Mutating a nanobody against a Demequina helix-turn-helix regulator

The starting design is a 117-residue nanobody (VHH) modelled against a helix-turn-helix transcriptional regulator from Demequina.

Target sequence, which may be one domain of the protein: MPPRRTRPRDLGSDWPDRVVDDPAGEVARRIAVALRTATAGLSLRQVAEATGVNYTTVRDVLLGNTFGDSITISRLEIGLGVALWPADFTAAAARRRGVADDAEAP

Starting nanobody: QLQLVESGGGLVQAGGSLRLSCTASGSSYYMGWFRQGPGKEREFVAVINVRSGDTYYVDSVKGRFTISRDNAKNTLYLQMNSLKSEDTAVYYCAAKRDYDDFDWDYWGKGTRVTVSS

This is the structural model for those sequences.
């Protein structure tokens, strides 16, 4: 039996309140927090109806039980009319990795 | 038991402003405003994540209403500007204690807002 895929919540602790050191886990945490606030006035069923994303998938993204794939994230963003992807975070994380790997950058 | 008490409702002319307040007896993760107009179902207006300060609004109030919170007073506000007759409703303060509470379990008794033309 293949091992279960690591969940975003397992890359850190106290989901979603504590920053996750792993950048992919932190991306998932930021998506979950943004999604949770944007959907706070809706039931999970209403979110599923507005986005076309199964309510179990919506719940699992929120709880950090799964990484949302690009199809899921785009449907959530389009259906809710909100930005969920943390672009500023990923750009900053990419710059830090570049700076750390390439201290004497050209 | 988390208790929520609203105030600040009243009669206002279209185009006018009101500020609603809601004092909470304890901590929560999310606080929000809902409203119920005459003959309508209760509808979401705005929410604030108490921890991050992030907010979200229903489209019909974006740019006109501002949700905010005074952490020292444990008080939630709704600043309502450019009021329209369709904003006439009973406004309810609501709260969720924890991140994974997907239902709004704590409600105030409401405060009435009437917008006259």
């Amino acid at each position: 039996m293949p091992p279960r895929r690591t969940r975003p919540r397992d890359l850190g602790s106290d989901w979603p309140d504590r920053v996750v050191d792993d950048p992919a886990g932190e991306v998932a945490r930021r998506i979950a927090v943004a999604l949770r606030t944007a959907t706070a006035g809706l039931s999970l069923r209403q979110v599923a109806e507005a986005t076309g994303v199964n309510y179990t998938t919506v719940r699992d993204v929120l709880l950090g039980n799964t990484f949302g794939d690009s199809i899921t994230i785009s449907r959530l963003e389009i259906g809710l009319g909100v930005a969920l992807w943390p672009a500023d975070f990923t750009a900053a994380a990419a710059r830090r990795r570049g700076v750390a790997d390439d201290a004497e950058a050209p | 038991q988390l208790q929520l008490v609203e105030s600040g409702g009243g009669l206002v002319q279209a185009g006018g402003s009101l500020r609603l307040s809601c004092t909470a007896s304890g901590s929560s993760y999310y606080m929000g405003w809902f409203r119920q107009g005459p003959g309508k179902e209760r509808e979401f207006v705005a929410v604030i994540n108490v921890r991050s300060g992030d907010t979200y609004y229903v489209d019909s109030v974006k740019g006109r209403f501002t949700i905010s919170r005074d952490n020292a007073k444990n008080t939630l506000y709704l600043q309502m500007n450019s009021l329209k007759s369709e904003d006439t409703a009973v406004y309810y303060c609501a709260a969720k204690r924890d991140y994974d509470d997907f239902d709004w379990d704590y409600w105030g008794k409401g405060t009435r807002v009437t917008v006259s033309s």

Numbering runs sequentially along each chain and follows no antibody scheme. Every structure and binding outcome here is computed, with no measurement behind it.

The nanobody sits over the target helix that carries Arg36, Thr37 and Ala40. Binder Tyr30, Tyr99 and Phe102 gather around Arg36, while binder Val47, Tyr56 and Trp104 cover the stretch from Thr37 to Ala40. Binder Lys96 hydrogen-bonds to the Ala40 backbone and lies near Arg36. Off to one side, binder Tyr29 and Arg51 meet Asp17 in a target loop.

1. The tyrosine 99 to phenylalanine variant is predicted to engage the target less strongly than the starting design does. The tyrosine lies against target Pro16, Arg36 and Leu62 and hydrogen-bonds to the backbones of Ala32 and Leu62. Phenylalanine lacks the hydroxyl for those bonds, which may matter in this background, but the variant has no reliable pose to confirm it. The starting design remains the current lead.

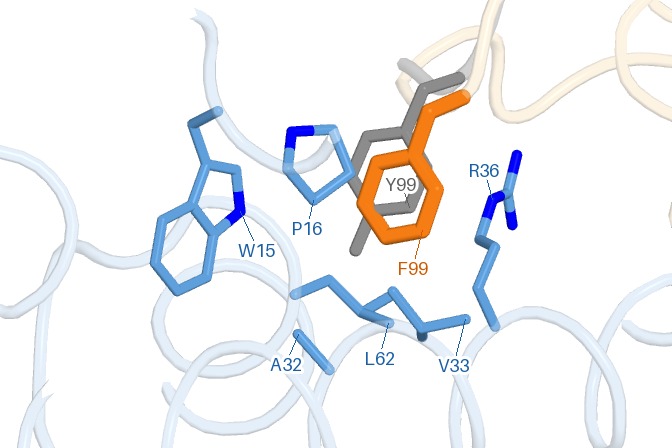
Binder tyrosine 99 (gray) to phenylalanine (orange), with target residues including Pro16, Ala32, Arg36 and Leu62 in blue. Here and below, any dashes link polar atoms that lie close in one sampled model; some don't hold up in repeat predictions, and the text doesn't count them.

2. The lysine 96 to glutamate variant shows poorer predicted binding. Lysine bonds to the backbone of target Ala40 but holds a positive charge near target Arg36, so reversing the charge looks attractive on paper. Glutamate, however, cannot donate a hydrogen bond to a backbone carbonyl. The variant cannot be placed with confidence, so the cause stays uncertain, and the mutation is dropped.

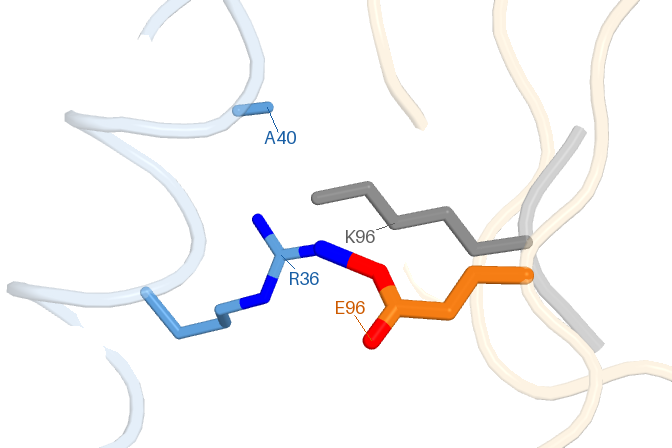
Binder lysine 96 to glutamate, beside target Arg36 and Ala40.

3. Engineered into the starting design, the lysine 96 to glutamine mutation tightens predicted binding. The bond to the target Ala40 backbone gives way to one with Arg36, and binder Tyr30 gains a hydrogen bond to target Thr37. The likely benefit is that a neutral amide removes the charge repulsion and gives the arginine a partner. This design becomes the current lead.

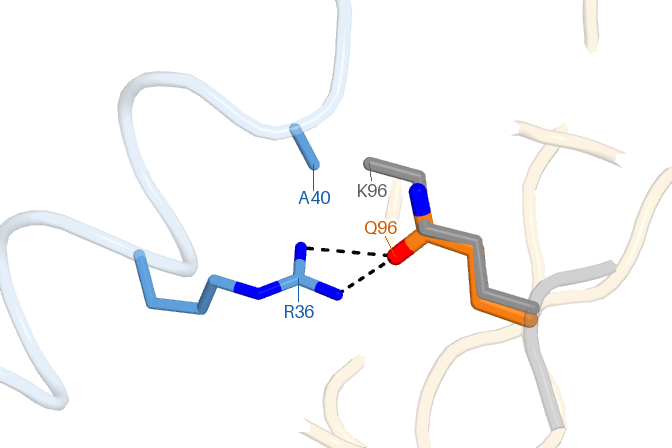
Binder lysine 96 to glutamine, beside target Arg36 and Ala40.

4. Tryptophan 104 to glutamine is worth a look, because it is predicted to impair binding severely. In the current lead, the tryptophan rests on target Ala40 and hydrogen-bonds to its backbone. Glutamine can also donate a hydrogen bond but has no broad, rigid ring, which suggests that a donor alone is insufficient. No dependable pose emerges, and tryptophan stays.

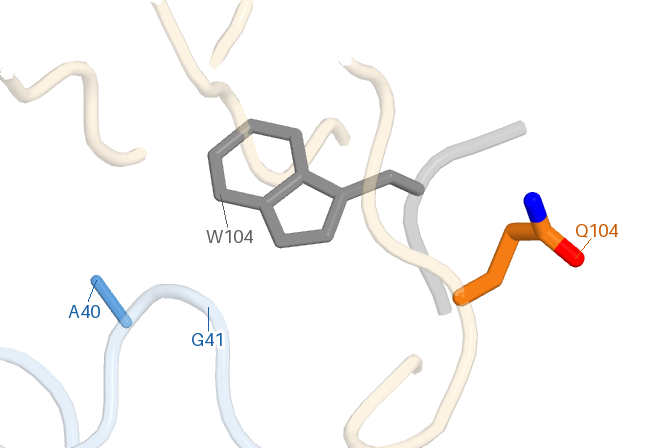
Binder tryptophan 104 to glutamine, with target Ala40 and Gly41.

5. For tyrosine 30 to histidine, the prediction is improved binding. Histidine keeps the tyrosine's contacts, lying against target Arg36 and Thr37 and hydrogen-bonding to Thr37. The differences are elsewhere: binder Asn49 now touches and bonds to Thr37, binder Tyr56 leaves Thr37 and bonds to the target Leu80 backbone, and binder Tyr29 lets go of target Asp17. The smaller ring may let its neighbours settle better against the helix. His30 joins Gln96 in the current lead.

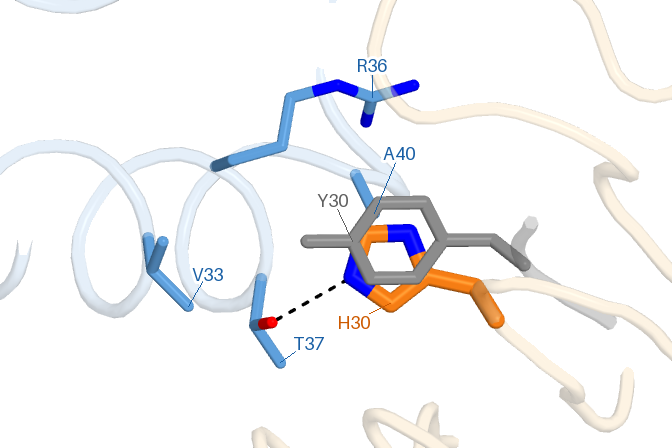
Binder tyrosine 30 to histidine, with target Val33, Arg36, Thr37 and Ala40.

6. The tyrosine 99 to phenylalanine variant, now made with His30 and Gln96 present, is predicted to engage the target about as strongly as the current lead does. The side-chain bonds to the target Ala32 and Leu62 backbones disappear, but the ring still meets Pro16, Arg36 and Leu62, and the residue's own backbone still bonds to Arg36. Set beside design 1, this suggests that the hydroxyl's value depends on the surrounding interface. Tyr99 is retained.

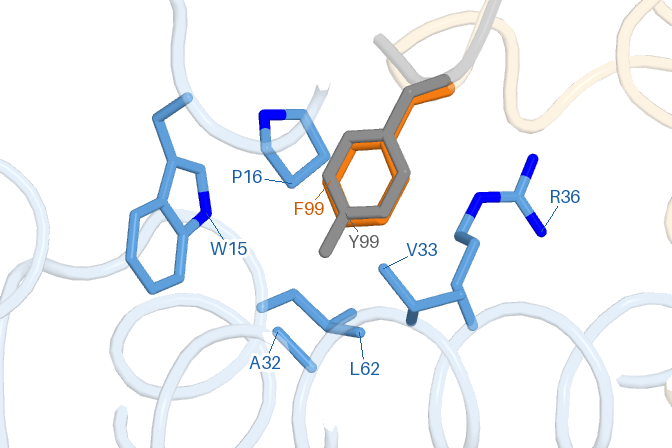
Binder tyrosine 99 to phenylalanine, among target Pro16, Ala32, Val33, Arg36 and Leu62.

7. The tyrosine 56 to phenylalanine variant shows essentially unchanged predicted binding. Tyrosine lies across target Ala38, Leu80 and Val82 and bonds to the Leu80 backbone. Phenylalanine loses Leu80 but keeps the other two, so covering Ala38 and Val82 seems to matter more than the hydroxyl does. The current lead keeps its tyrosine.

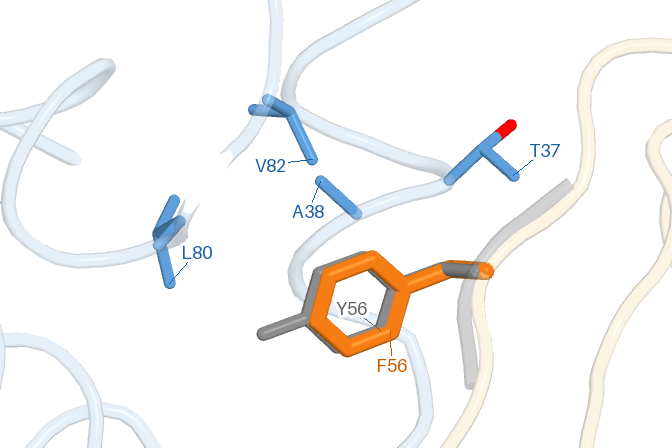
Binder tyrosine 56 to phenylalanine, with target Thr37, Ala38, Leu80 and Val82.

8. Built into the current lead, the tyrosine 56 to histidine mutation loosens predicted binding. Histidine still touches target Ala38 and adds a hydrogen bond to its backbone, but it reaches neither Leu80 nor Val82. Since phenylalanine is tolerated, the smaller, more polar ring probably covers this hydrophobic patch too poorly. The mutation is not carried forward.

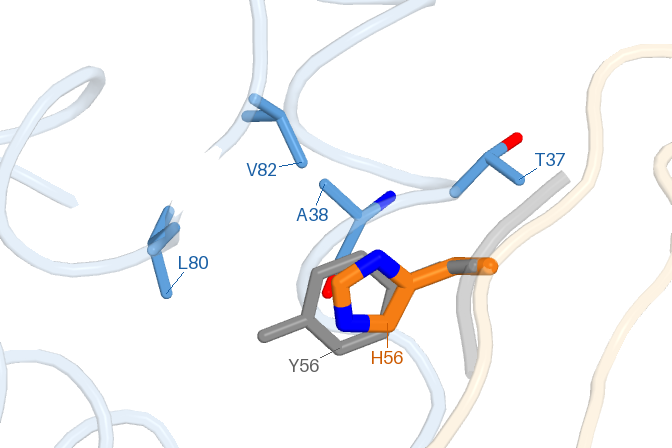
Binder tyrosine 56 to histidine, with target Thr37, Ala38, Leu80 and Val82.

9. Glutamine 96 to methionine deserves a look, because it weakens computed binding. Methionine fits against target Arg36 and Ala40, but glutamine's hydrogen bond to Arg36 is gone. The two side chains are of similar size, so nonpolar contact appears to be a poor substitute for a polar partner beside the arginine. Gln96 stays.

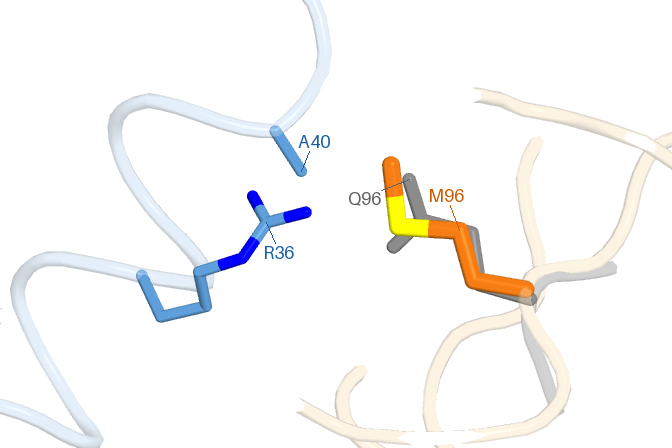
Binder glutamine 96 to methionine, beside target Arg36 and Ala40.

10. For valine 47 to asparagine, the modelled result is impaired binding. Valine sits against target Thr37 and Ala40, whereas asparagine finds no lasting contact and the nanobody shifts. Binder His30 and Asn49 lose their hydrogen bonds to Thr37, while binder Tyr29 returns to target Asp17 and also touches Arg36. A polar amide probably cannot replace the small hydrophobic support that valine provides, and valine is kept.

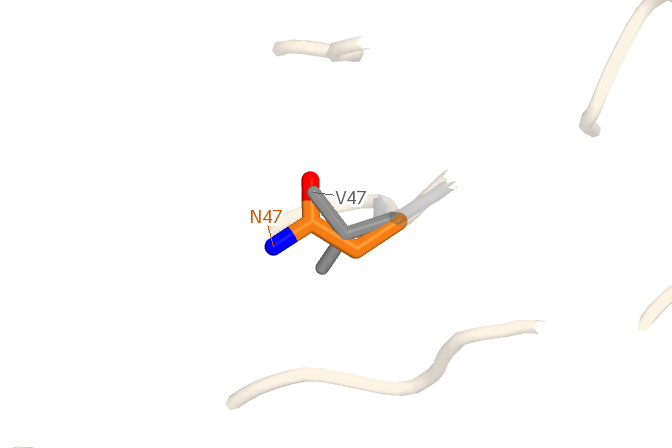
Binder valine 47 to asparagine, with the earlier binder superimposed on the variant's pose.

11. The valine 47 to isoleucine variant is predicted to engage the target far less strongly than the current lead does. Isoleucine keeps valine's contact with target Ala40 but loses Thr37. Binder His30 and Asn49 again lose their bonds to Thr37, as binder Tyr29 regains target Asp17 and binder Phe44 meets Ala40. One extra carbon may be enough to upset the fit, implying that size matters here as well as hydrophobicity. Val47 remains.

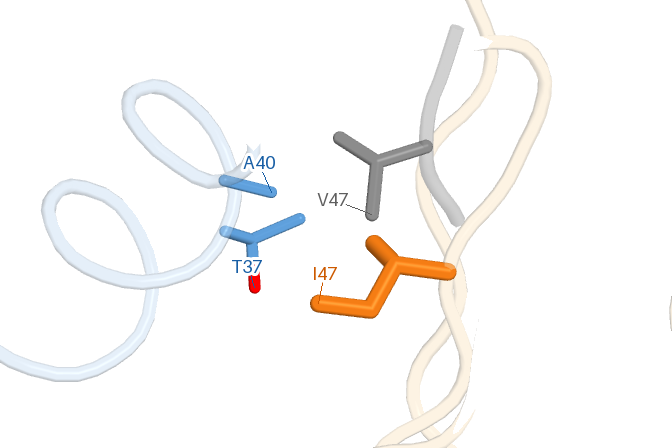
Binder valine 47 to isoleucine, with target Thr37 and Ala40.

12. The glutamine 96 to isoleucine variant shows poorer computed binding. Isoleucine only grazes target Arg36, where glutamine makes a hydrogen bond, and a new contact between binder Tyr56 and target Thr37 evidently does not compensate. As with methionine, losing the polar partner for Arg36 is the likely cost. The current lead is unchanged.

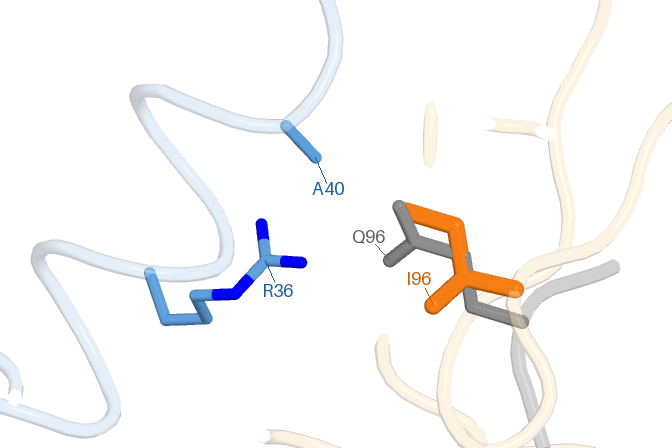
Binder glutamine 96 to isoleucine, beside target Arg36 and Ala40.

13. Introduced into the current lead, the aspartate 54 to isoleucine mutation is expected to loosen binding. Aspartate only brushes target Ala34 and Thr37, and isoleucine just skims Thr37. Meanwhile, binder His30 gains a hydrogen bond to target Arg36 and a contact with Ala40. These contacts do not explain the result. Asp54 is retained.

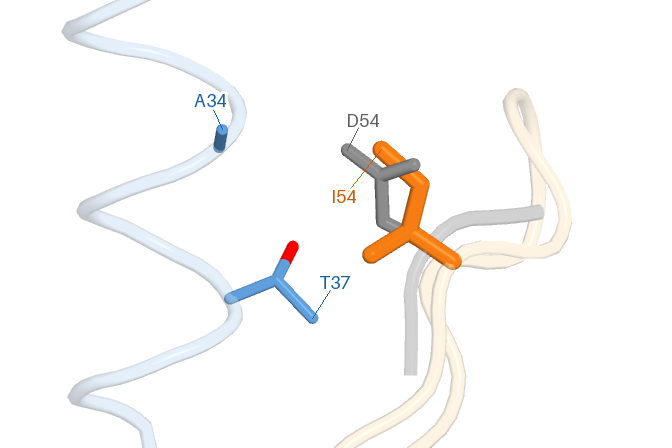
Binder aspartate 54 to isoleucine, with target Ala34 and Thr37.

14. Tryptophan 104 to leucine merits attention, because it sharply reduces predicted binding. Leucine is hydrophobic, but its side chain cannot reproduce tryptophan's hydrogen bond to the target Ala40 backbone or its flat face against that residue. The variant has no trustworthy pose, though together with design 4 it suggests that the position needs both ring and donor. Trp104 stays.

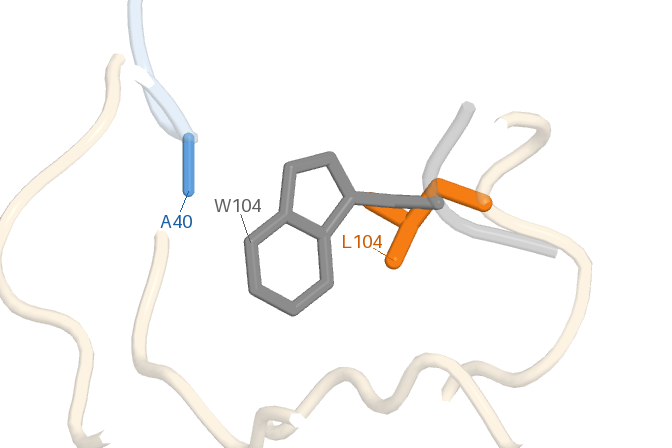
Binder tryptophan 104 to leucine near target Ala40, with the variant superimposed on the earlier design's pose.

15. For aspartate 100 to tyrosine, the prediction is improved binding. Aspartate has no consistent contact with the target. Tyrosine reaches target Pro16 and Leu63 and hydrogen-bonds to the backbone of Trp15. Aromatic rings often sit well against proline, and this one plausibly helps by extending the interface onto the target loop. Tyr100 joins His30 and Gln96 in the current lead.

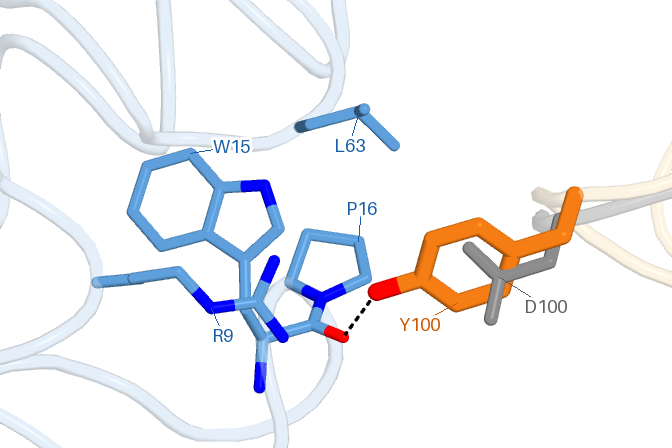
Binder aspartate 100 to tyrosine, with target Arg9, Trp15, Pro16 and Leu63.

16. The glutamine 96 to isoleucine variant, this time with Tyr100 present, is predicted to engage the target less strongly than the current lead does. The hydrogen bond to target Arg36 again dwindles to a glancing contact. Binder Tyr100 gains contact with target Trp15, while binder Tyr56 loses target Val82. The preference for glutamine seems to hold in both backgrounds, and the mutation is dropped.

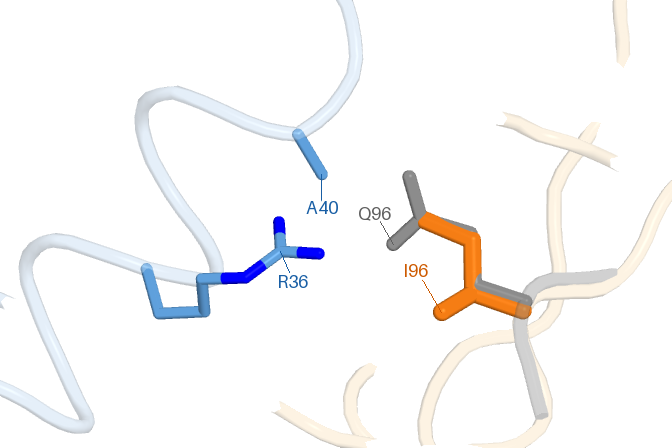
Binder glutamine 96 to isoleucine, with target Arg36 and Ala40.

The best design overall is design 15, which combines tyrosine 30 to histidine, lysine 96 to glutamine and aspartate 100 to tyrosine. It is predicted to bind far better than the starting design, and its interface is modelled with confidence.

Final nanobody: QLQLVESGGGLVQAGGSLRLSCTASGSSYHMGWFRQGPGKEREFVAVINVRSGDTYYVDSVKGRFTISRDNAKNTLYLQMNSLKSEDTAVYYCAAQRDYYDFDWDYWGKGTRVTVSS

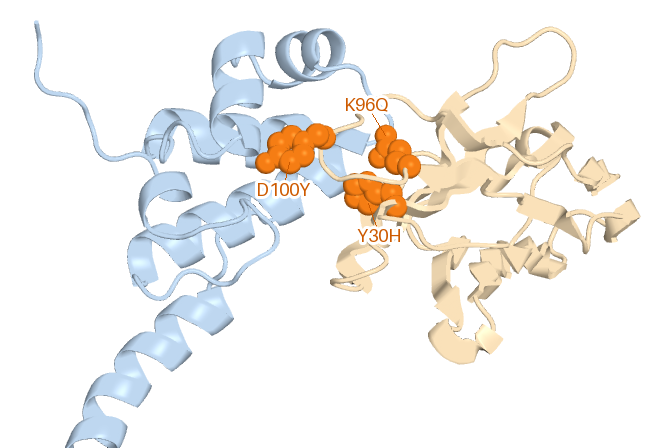
The whole final complex, with the target in pale blue, the binder in pale orange and binder His30, Gln96 and Tyr100 as orange spheres.

The predictions favor a binder that surrounds target Arg36 and fits closely along Thr37 and Ala40. Around Arg36, that means rings at binder positions 30, 99 and 102, plus a neutral hydrogen-bonding glutamine at 96. Along the helix, they favor histidine over tyrosine at 30, with binder Asn49 sharing its hold on Thr37, a compact valine at 47, and tryptophan at 104 against Ala40. Toward the edges, they favor tyrosine or phenylalanine at 56 over target Ala38 and Val82, and tyrosine at 100 against target Pro16 and Leu63.

The same predictions argue against charged or purely nonpolar side chains at binder position 96, a smaller polar ring at 56, and isoleucine at 54. Removing the hydroxyl at 99 is tolerated in only one of the two backgrounds tried. The largest predicted losses come from replacing Trp104 or enlarging Val47, and a polar residue at 47 also costs, so those two binder positions are best left as they are.